A glutamine projects from a helix of the target, a MIP18 family-like domain-containing protein from Lactobacillaceae, offering a polar amide beside leucines and a short stretch of strand. A 66-residue minibinder is modelled against this site. All structures here are computed, and every statement about binding rests on a prediction of the interface, not on a measurement.

Target sequence: MVDEMKKTESTDELESLQDRILGQLSKVIDPELRVDLVNLGLIYGVSLEDKICTVKMTLTTMGCPISQMLEQLIQSALEQLPEIDQVKINLVWYPAWSPEKMSRTARMALGFYR

Starting design: GPYAGLSEEEQEELLEELEERIEELVEAGDDEAVKRIIREVRKVPDAKWVADNLNFYFMLLKRRRQ

A model of the two together, with the target as the first chain:
């Protein structure tokens, strides 16, 4: 009984951390599209090891280099979390970004009705 | 179990396969089935990375519905 409760609390702590990481990434606004990275569907995953958070992400144009401004915004947002000392960006092009990866709200805001 | 001692390549393949399965379940509104899948993967030795990635992807998919 006690052991089952402890296991549940550990899982809740992981979900809390992932939610807080998503929350911080939601504060990072793409300067051209004026929508945050999470609602744009640019974030493909995150991992955290030894206080180094690696962000797996893409951009709306294949092969485009990530701007220094966007890198700094991501780093500044995630470093607000005590679990994160360093941020690394893993820029990937598969799967290719498409408007279907945006939240419904972002698609409506940017005119992707279908 | 079938996931013991997964190589990096095997972990990536498992992640891709399960991401597709989770996408179908989220579209069907069966979030509890997704949670069960993630719990079962988390029980497998050397599958923590896969489980953590699936949980994060699940959170992204839920935001896409909104």
């Amino acid at each position: 009984m006690v052991d089952e409760m402890k296991k549940t609390e550990s899982t809740d702590e992981l979900e809390s951390l992932q939610d807080r990481i998503l929350g911080q990434l939601s504060k990072v606004i793409d300067p051209e599209l004026r929508v945050d990275l999470v609602n744009l569907g640019l974030i493909y995953g995150v991992s955290l090891e030894d206080k180094i958070c690696t962000v797996k992400m893409t951009l709306t144009t294949m092969g485009c280099p990530i701007s220094q401004m966007l890198e700094q915004l991501i780093q500044s947002a995630l470093e607000q979390l005590p679990e994160i000392d360093q941020v690394k960006i893993n820029l990937v092009w598969y799967p290719a970004w498409s408007p279907e990866k945006m939240s419904r709200t972002a698609r409506m805001a940017l005119g992707f009705y279908r | 179990g079938p996931y013991a001692g997964l190589s990096e390549e095997e972990q990536e393949e498992l992640l891709e396969e399960l991401e597709e399965r989770i996408e179908e379940l989220v579209e069907a509104g069966d979030d509890e089935a997704v949670k069960r899948i993630i719990r079962e993967v988390r029980k497998v030795p050397d599958a923590k990375w896969v489980a953590d990635n699936l949980n994060f992807y699940f959170m992204l998919l839920k935001r896409r519905r909104q």

The binder initially approaches with its third helix. Its D52 and N55 meet that glutamine, the target's Q18, while its F56, M59, L60 and R63 gather around the target's L22. Its R64 and Q66 reach the segment from K101 to T105 of the target. Each candidate makes one substitution in the working design, the best one so far.

## Candidate 1: K35R

K35, on the binder's second helix, has no steady contact with the target. Replacing it with arginine is computed to be neutral, and the starting design stays in place. R35 finds no lasting partner either, as might be expected when one long, positive side chain replaces another away from the interface.

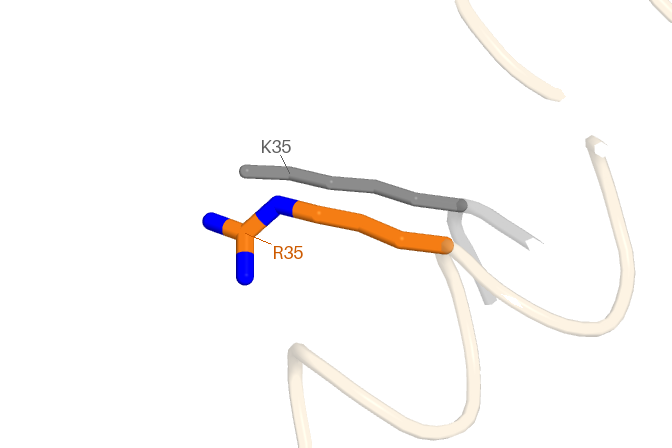
K35R, with the old side chain gray and the new one orange; target residues, blue in these close-ups, are too distant to be drawn here. These views use one predicted model apiece and draw its polar contacts as dashes; the text goes by what most predictions agree on, which may be fewer bonds.

## Candidate 2: D46E

D46 lies in the loop before the binder's third helix and makes no sustained target contact. With glutamate here, predicted affinity rises, and D46E enters the working design. E46 keeps the negative charge and adds a methylene group, but it too lacks a steady partner, so the contacts do not explain the gain.

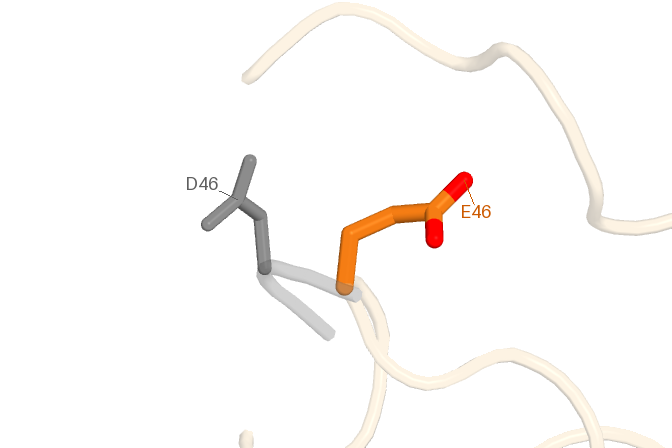
D46E, with no target residue near enough to draw.

## Candidate 3: F56H

The binder's F56, on the third helix, rests against the target's Q18, L22, I43, G45 and V46, between helix and strand. Histidine in its place is strongly disfavored by the calculation. The candidate cannot be placed on the target with confidence. A smaller, more polar ring probably fills this largely nonpolar hollow less well.

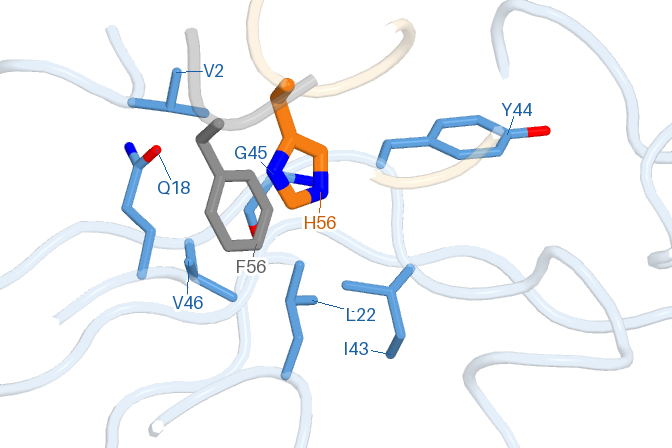
F56H with the target's V2, Q18, L22, I43, Y44, G45 and V46.

## Candidate 4: L60K

One turn along the same helix, L60 touches the target's L22 and I43. The lysine candidate scores far below the working design and yields no reliable binding arrangement. The likely cost is a charged group pushed against hydrocarbon side chains that cannot replace the water it gives up.

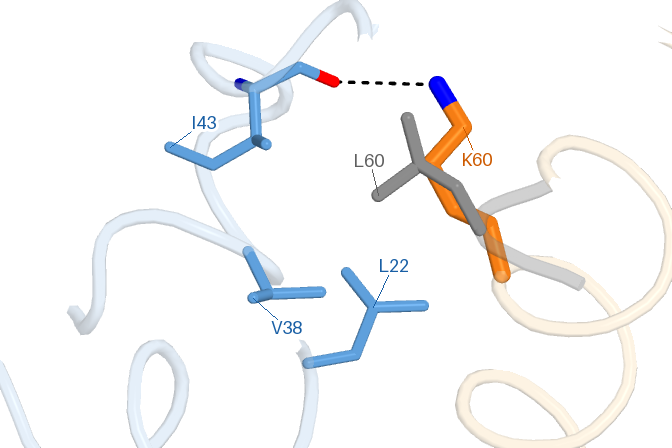
L60K beside the target's L22, V38 and I43.

## Candidate 5: N55F

The binder's N55 forms a hydrogen bond with the target's Q18. Substituting phenylalanine is expected to reduce affinity sharply, and the position of the binder becomes uncertain. The hydrogen-bonding amide is gone, but the added bulk may matter more, since a rigid ring needs considerable room between closely apposed helices.

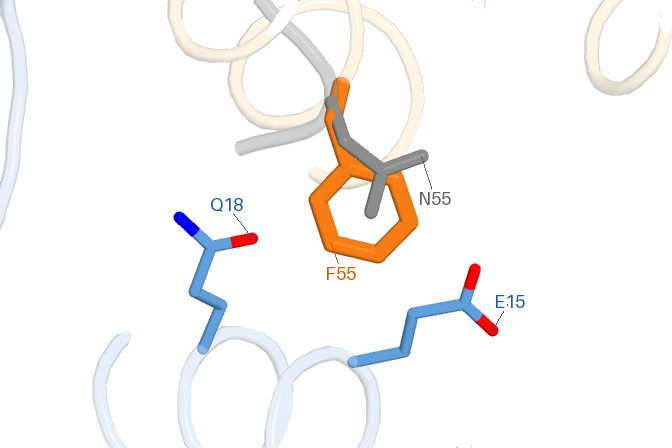
N55F near the target's E15 and Q18.

## Candidate 6: D52E

D52, early in the binder's third helix, touches the target's L14 and hydrogen-bonds through its own backbone to Q18. Lengthening it to glutamate is computed to be unfavorable. No dependable model of the complex results. Since the charge is unchanged, the position seems sensitive to side-chain length.

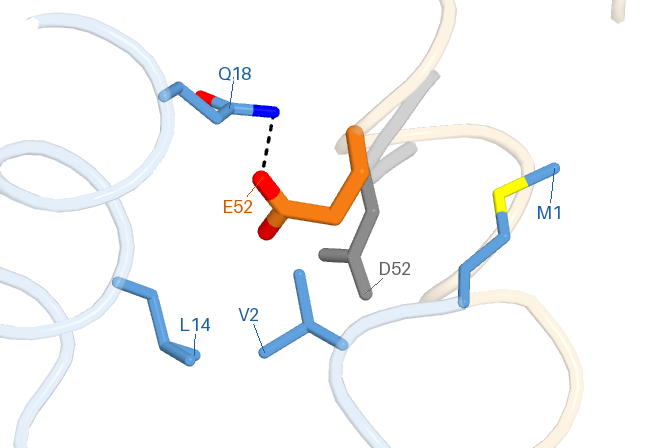
D52E with the target's M1, V2, L14 and Q18.

## Candidate 7: E19A

E19 belongs to the binder's first helix and has no regular partner on the target. The alanine candidate scores about level with the working design and is not adopted. A19 also stays out of contact, suggesting that the glutamate contributes little to predicted binding.

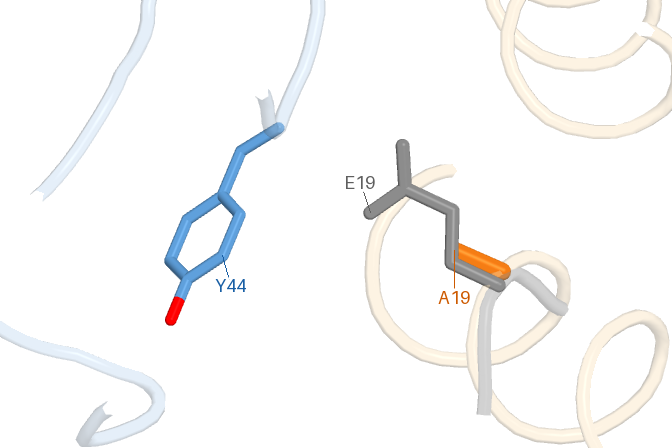
E19A and the target's Y44.

## Candidate 8: E23Q

E23, a turn further along the binder's first helix, likewise makes no steady target contact. Exchanging its acid for an amide leaves predicted affinity essentially unchanged, and the working design keeps glutamate. Q23 gains no partner. Elsewhere, the binder's L60 loses touch with the target's I43, apparently at little cost.

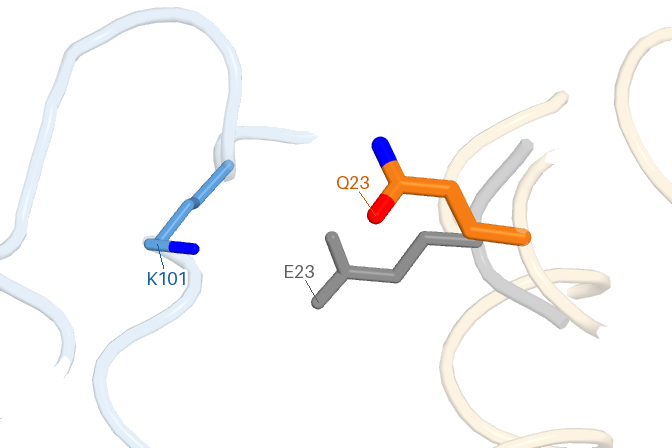
E23Q and the target's K101.

## Candidate 9: R64L

Near the end of the binder's third helix, R64 now lies against the target's V38, G41, K101 and S103 and hydrogen-bonds to the backbone of K101. Leucine here is disfavored by the calculation, and the docking is left unresolved. Its shorter side chain cannot donate a hydrogen bond, which plausibly removes a tether at this edge of the site.

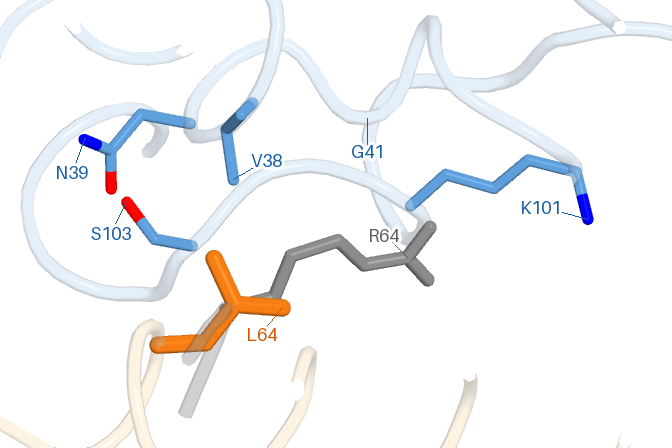
R64L among the target's V38, N39, G41, K101 and S103.

## Candidate 10: E19F

The binder's E19, still without a steady target contact, is changed to phenylalanine. Predicted affinity falls, and the complex is no longer modelled with confidence. Because alanine is tolerated, loss of the charge is an unlikely cause. The large ring may disturb its surroundings, though no contact shows this.

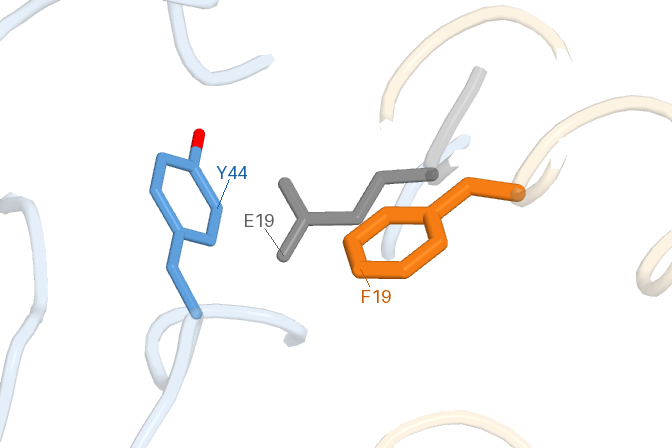
E19F and the target's Y44.

## Candidate 11: M59F

In the working design, the binder's M59 lies along the target's Q18 and D19. Replacing it with phenylalanine is computed to be highly unfavorable, with no trustworthy placement of the binder. Methionine can bend to follow a helix surface, whereas a broad, stiff ring probably cannot fit the same space.

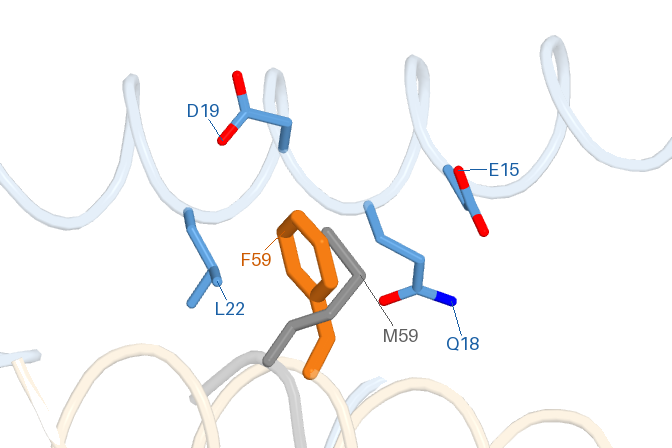
M59F with the target's E15, Q18, D19 and L22.

## Candidate 12: N55A

The binder's N55, hydrogen-bonded to the target's Q18, is trimmed to alanine. This candidate scores far above the working design and replaces it, so D46E and N55A are both carried forward.

A55 touches the target's L14, and the binder shifts to bring its second helix into play. Its K35 meets the target's E15, while its R42 lies against L14 and hydrogen-bonds to the backbone of S10. In exchange, the binder's D52, L60 and R64 give up their packing against the target's L14, I43 and K101, respectively.

Taken with N55F, this suggests that small size matters more here than the hydrogen bond. A methyl group may let the binder settle more closely, and alanine also suits a helix better than asparagine does.

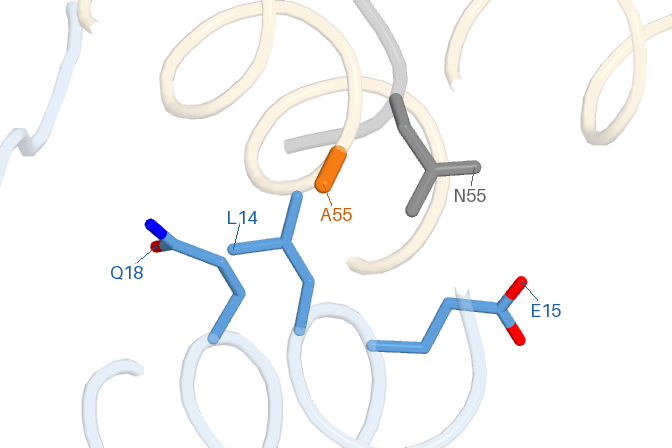
N55A beside the target's L14, E15 and Q18.

## Candidate 13: R64L

Leucine is tried at position 64 in the shifted arrangement, where the binder's R64 hydrogen-bonds to the backbone of the target's V38 and K101 and touches S103. Predicted affinity falls steeply, and no convincing complex emerges. The arginine appears to bridge separate stretches of target backbone, which a hydrocarbon side chain cannot do.

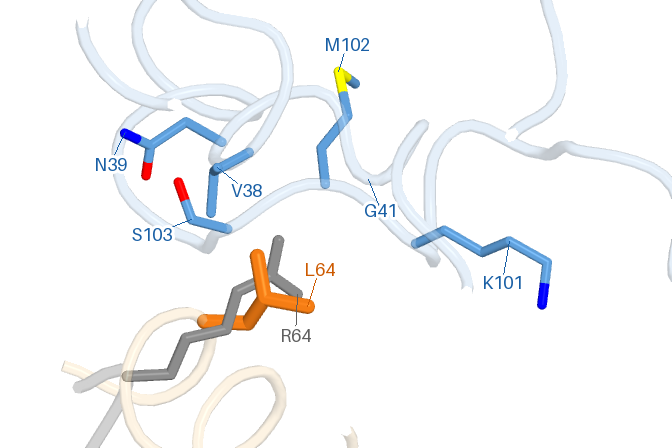
R64L among the target's V38, N39, G41, K101, M102 and S103.

## Candidate 14: K35E

The binder's K35 now rests against the target's E15. Reversing its charge with glutamate is strongly disfavored by the calculation, and the binder's location becomes doubtful. Repulsion from E15, and perhaps the nearby D12 of the target, is a reasonable explanation. The neutral K35R result is compatible with this, since it kept the positive charge and preceded the contact.

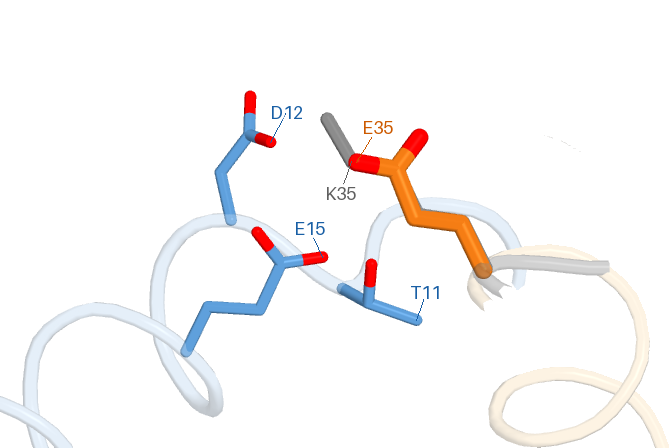
K35E, laid onto the working design's pose, with the target's T11, D12 and E15.

## Candidate 15: M59Y

Since the shift, the binder's M59 spans the target's E15, Q18 and D19. Tyrosine in its place is expected to reduce affinity greatly.

Y59 retains E15 and D19 but not Q18. The binder's A55 moves from the target's L14 to Q18, and the hydrogen bonds from the binder's R42 to the target's S10 and from the binder's D52 to Q18 disappear. As with phenylalanine, the ring seems too bulky, here apparently levering neighboring contacts out of place.

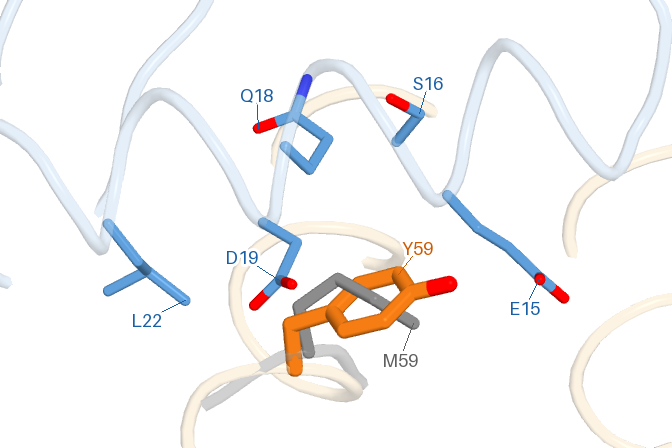
M59Y with the target's E15, S16, Q18, D19 and L22.

## Candidate 16: F56V

The binder's F56 now contacts the target's Y44 as well as Q18, L22, I43, G45 and V46. With valine substituted, the candidate scores far below the working design and has no well-defined bound position. Valine is nonpolar but short, and less suited to a helix. Together with F56H, this suggests that the hollow needs both size and hydrophobicity.

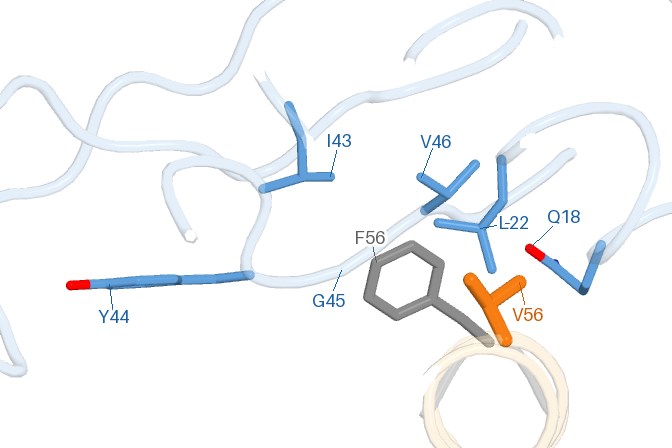
F56V, overlaid on the working design's pose, with the target's Q18, L22, I43, Y44, G45 and V46.

## Candidate 17: D52L

The binder's D52 keeps its backbone hydrogen bond to the target's Q18, and now also touches S47 and hydrogen-bonds to the backbone of L48. Changing it to leucine is computed to be very unfavorable. The prediction settles on no clear arrangement. Leucine branches much as aspartate does, but it cannot accept a hydrogen bond from the target's strand.

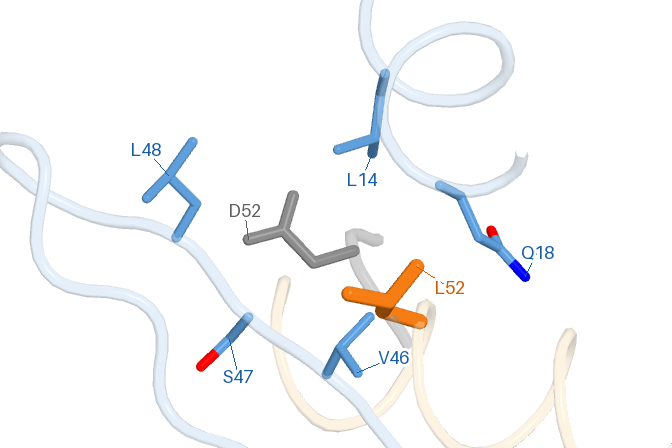
D52L with the target's L14, Q18, V46, S47 and L48.

## Candidate 18: R64Y

Tyrosine replaces the binder's R64, which links the backbone of the target's V38 and K101 and lies against S103. Predicted affinity falls a long way, and the modelled docking is unreliable. Although tyrosine can donate a hydrogen bond, one hydroxyl on a rigid ring is probably a poor stand-in for arginine's flexible reach and multiple donors.

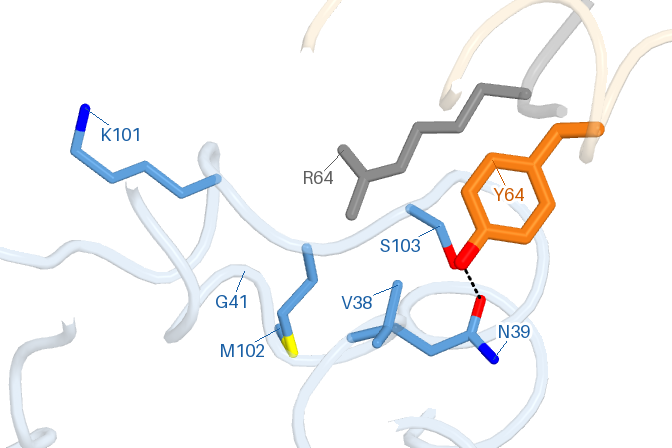
R64Y among the target's V38, N39, G41, K101, M102 and S103.

## Candidate 19: D52I

Isoleucine is tried in place of the binder's D52, which sits between the target's Q18 and the strand residues S47 and L48. The calculation heavily disfavors it and gives no credible placement. With glutamate and leucine also disfavored, the position appears to need a side chain that is both short and polar.

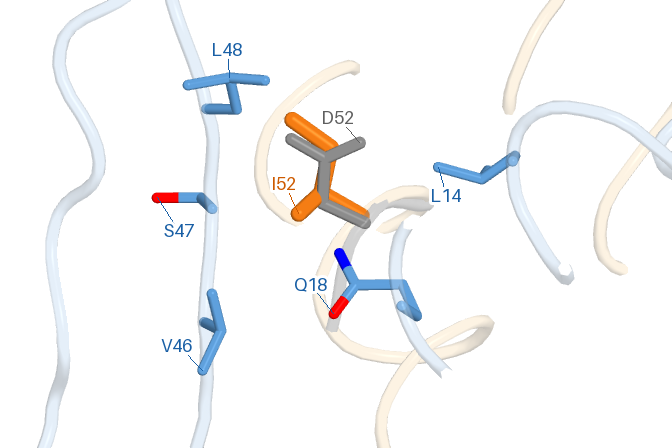
D52I, superimposed on the working design's pose, with the target's L14, Q18, V46, S47 and L48.

## The resulting design

The best design overall is candidate 12, carrying D46E and N55A. It scores far above the start, and its interface is predicted with confidence.

Final sequence: GPYAGLSEEEQEELLEELEERIEELVEAGDDEAVKRIIREVRKVPEAKWVADNLAFYFMLLKRRRQ

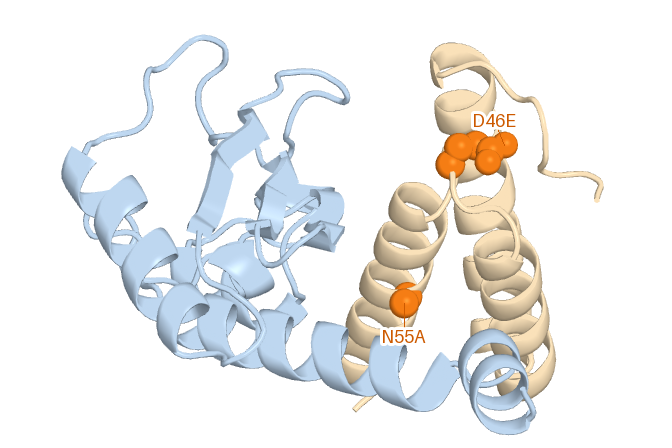
The whole final complex, with the target pale blue, the binder pale orange and the side chains that differ from the start as orange spheres.

## What this target wants

The predictions favor a large, nonpolar ring at binder position 56, set between the target's Q18, L22 and the I43 to V46 segment, with leucine at 60 covering L22. Along the target's helix, they favor small alanine at 55 and flexible methionine at 59.

Polar contacts frame this center. The binder's D52 meets the backbone of the target's strand, R64 bridges the backbone of V38 and K101, and K35 faces acidic E15. The model also shows the binder's R39, R42, K48 and N53 hydrogen-bonding to target backbone, and its R63 forming a salt bridge with the target's D19, though no substitution tests these. Glutamate is favored at binder position 46 for reasons the contacts do not reveal.

On the binder, the predictions argue against aromatic rings at 55 and 59, phenylalanine at 19, smaller or more polar residues at 56, lysine at 60, an acid at 35, and longer or nonpolar residues at 52. They also favor keeping arginine at 64. Overall, they favor a close fit around a nonpolar center, with polar side chains of the right length reaching the target's exposed backbone.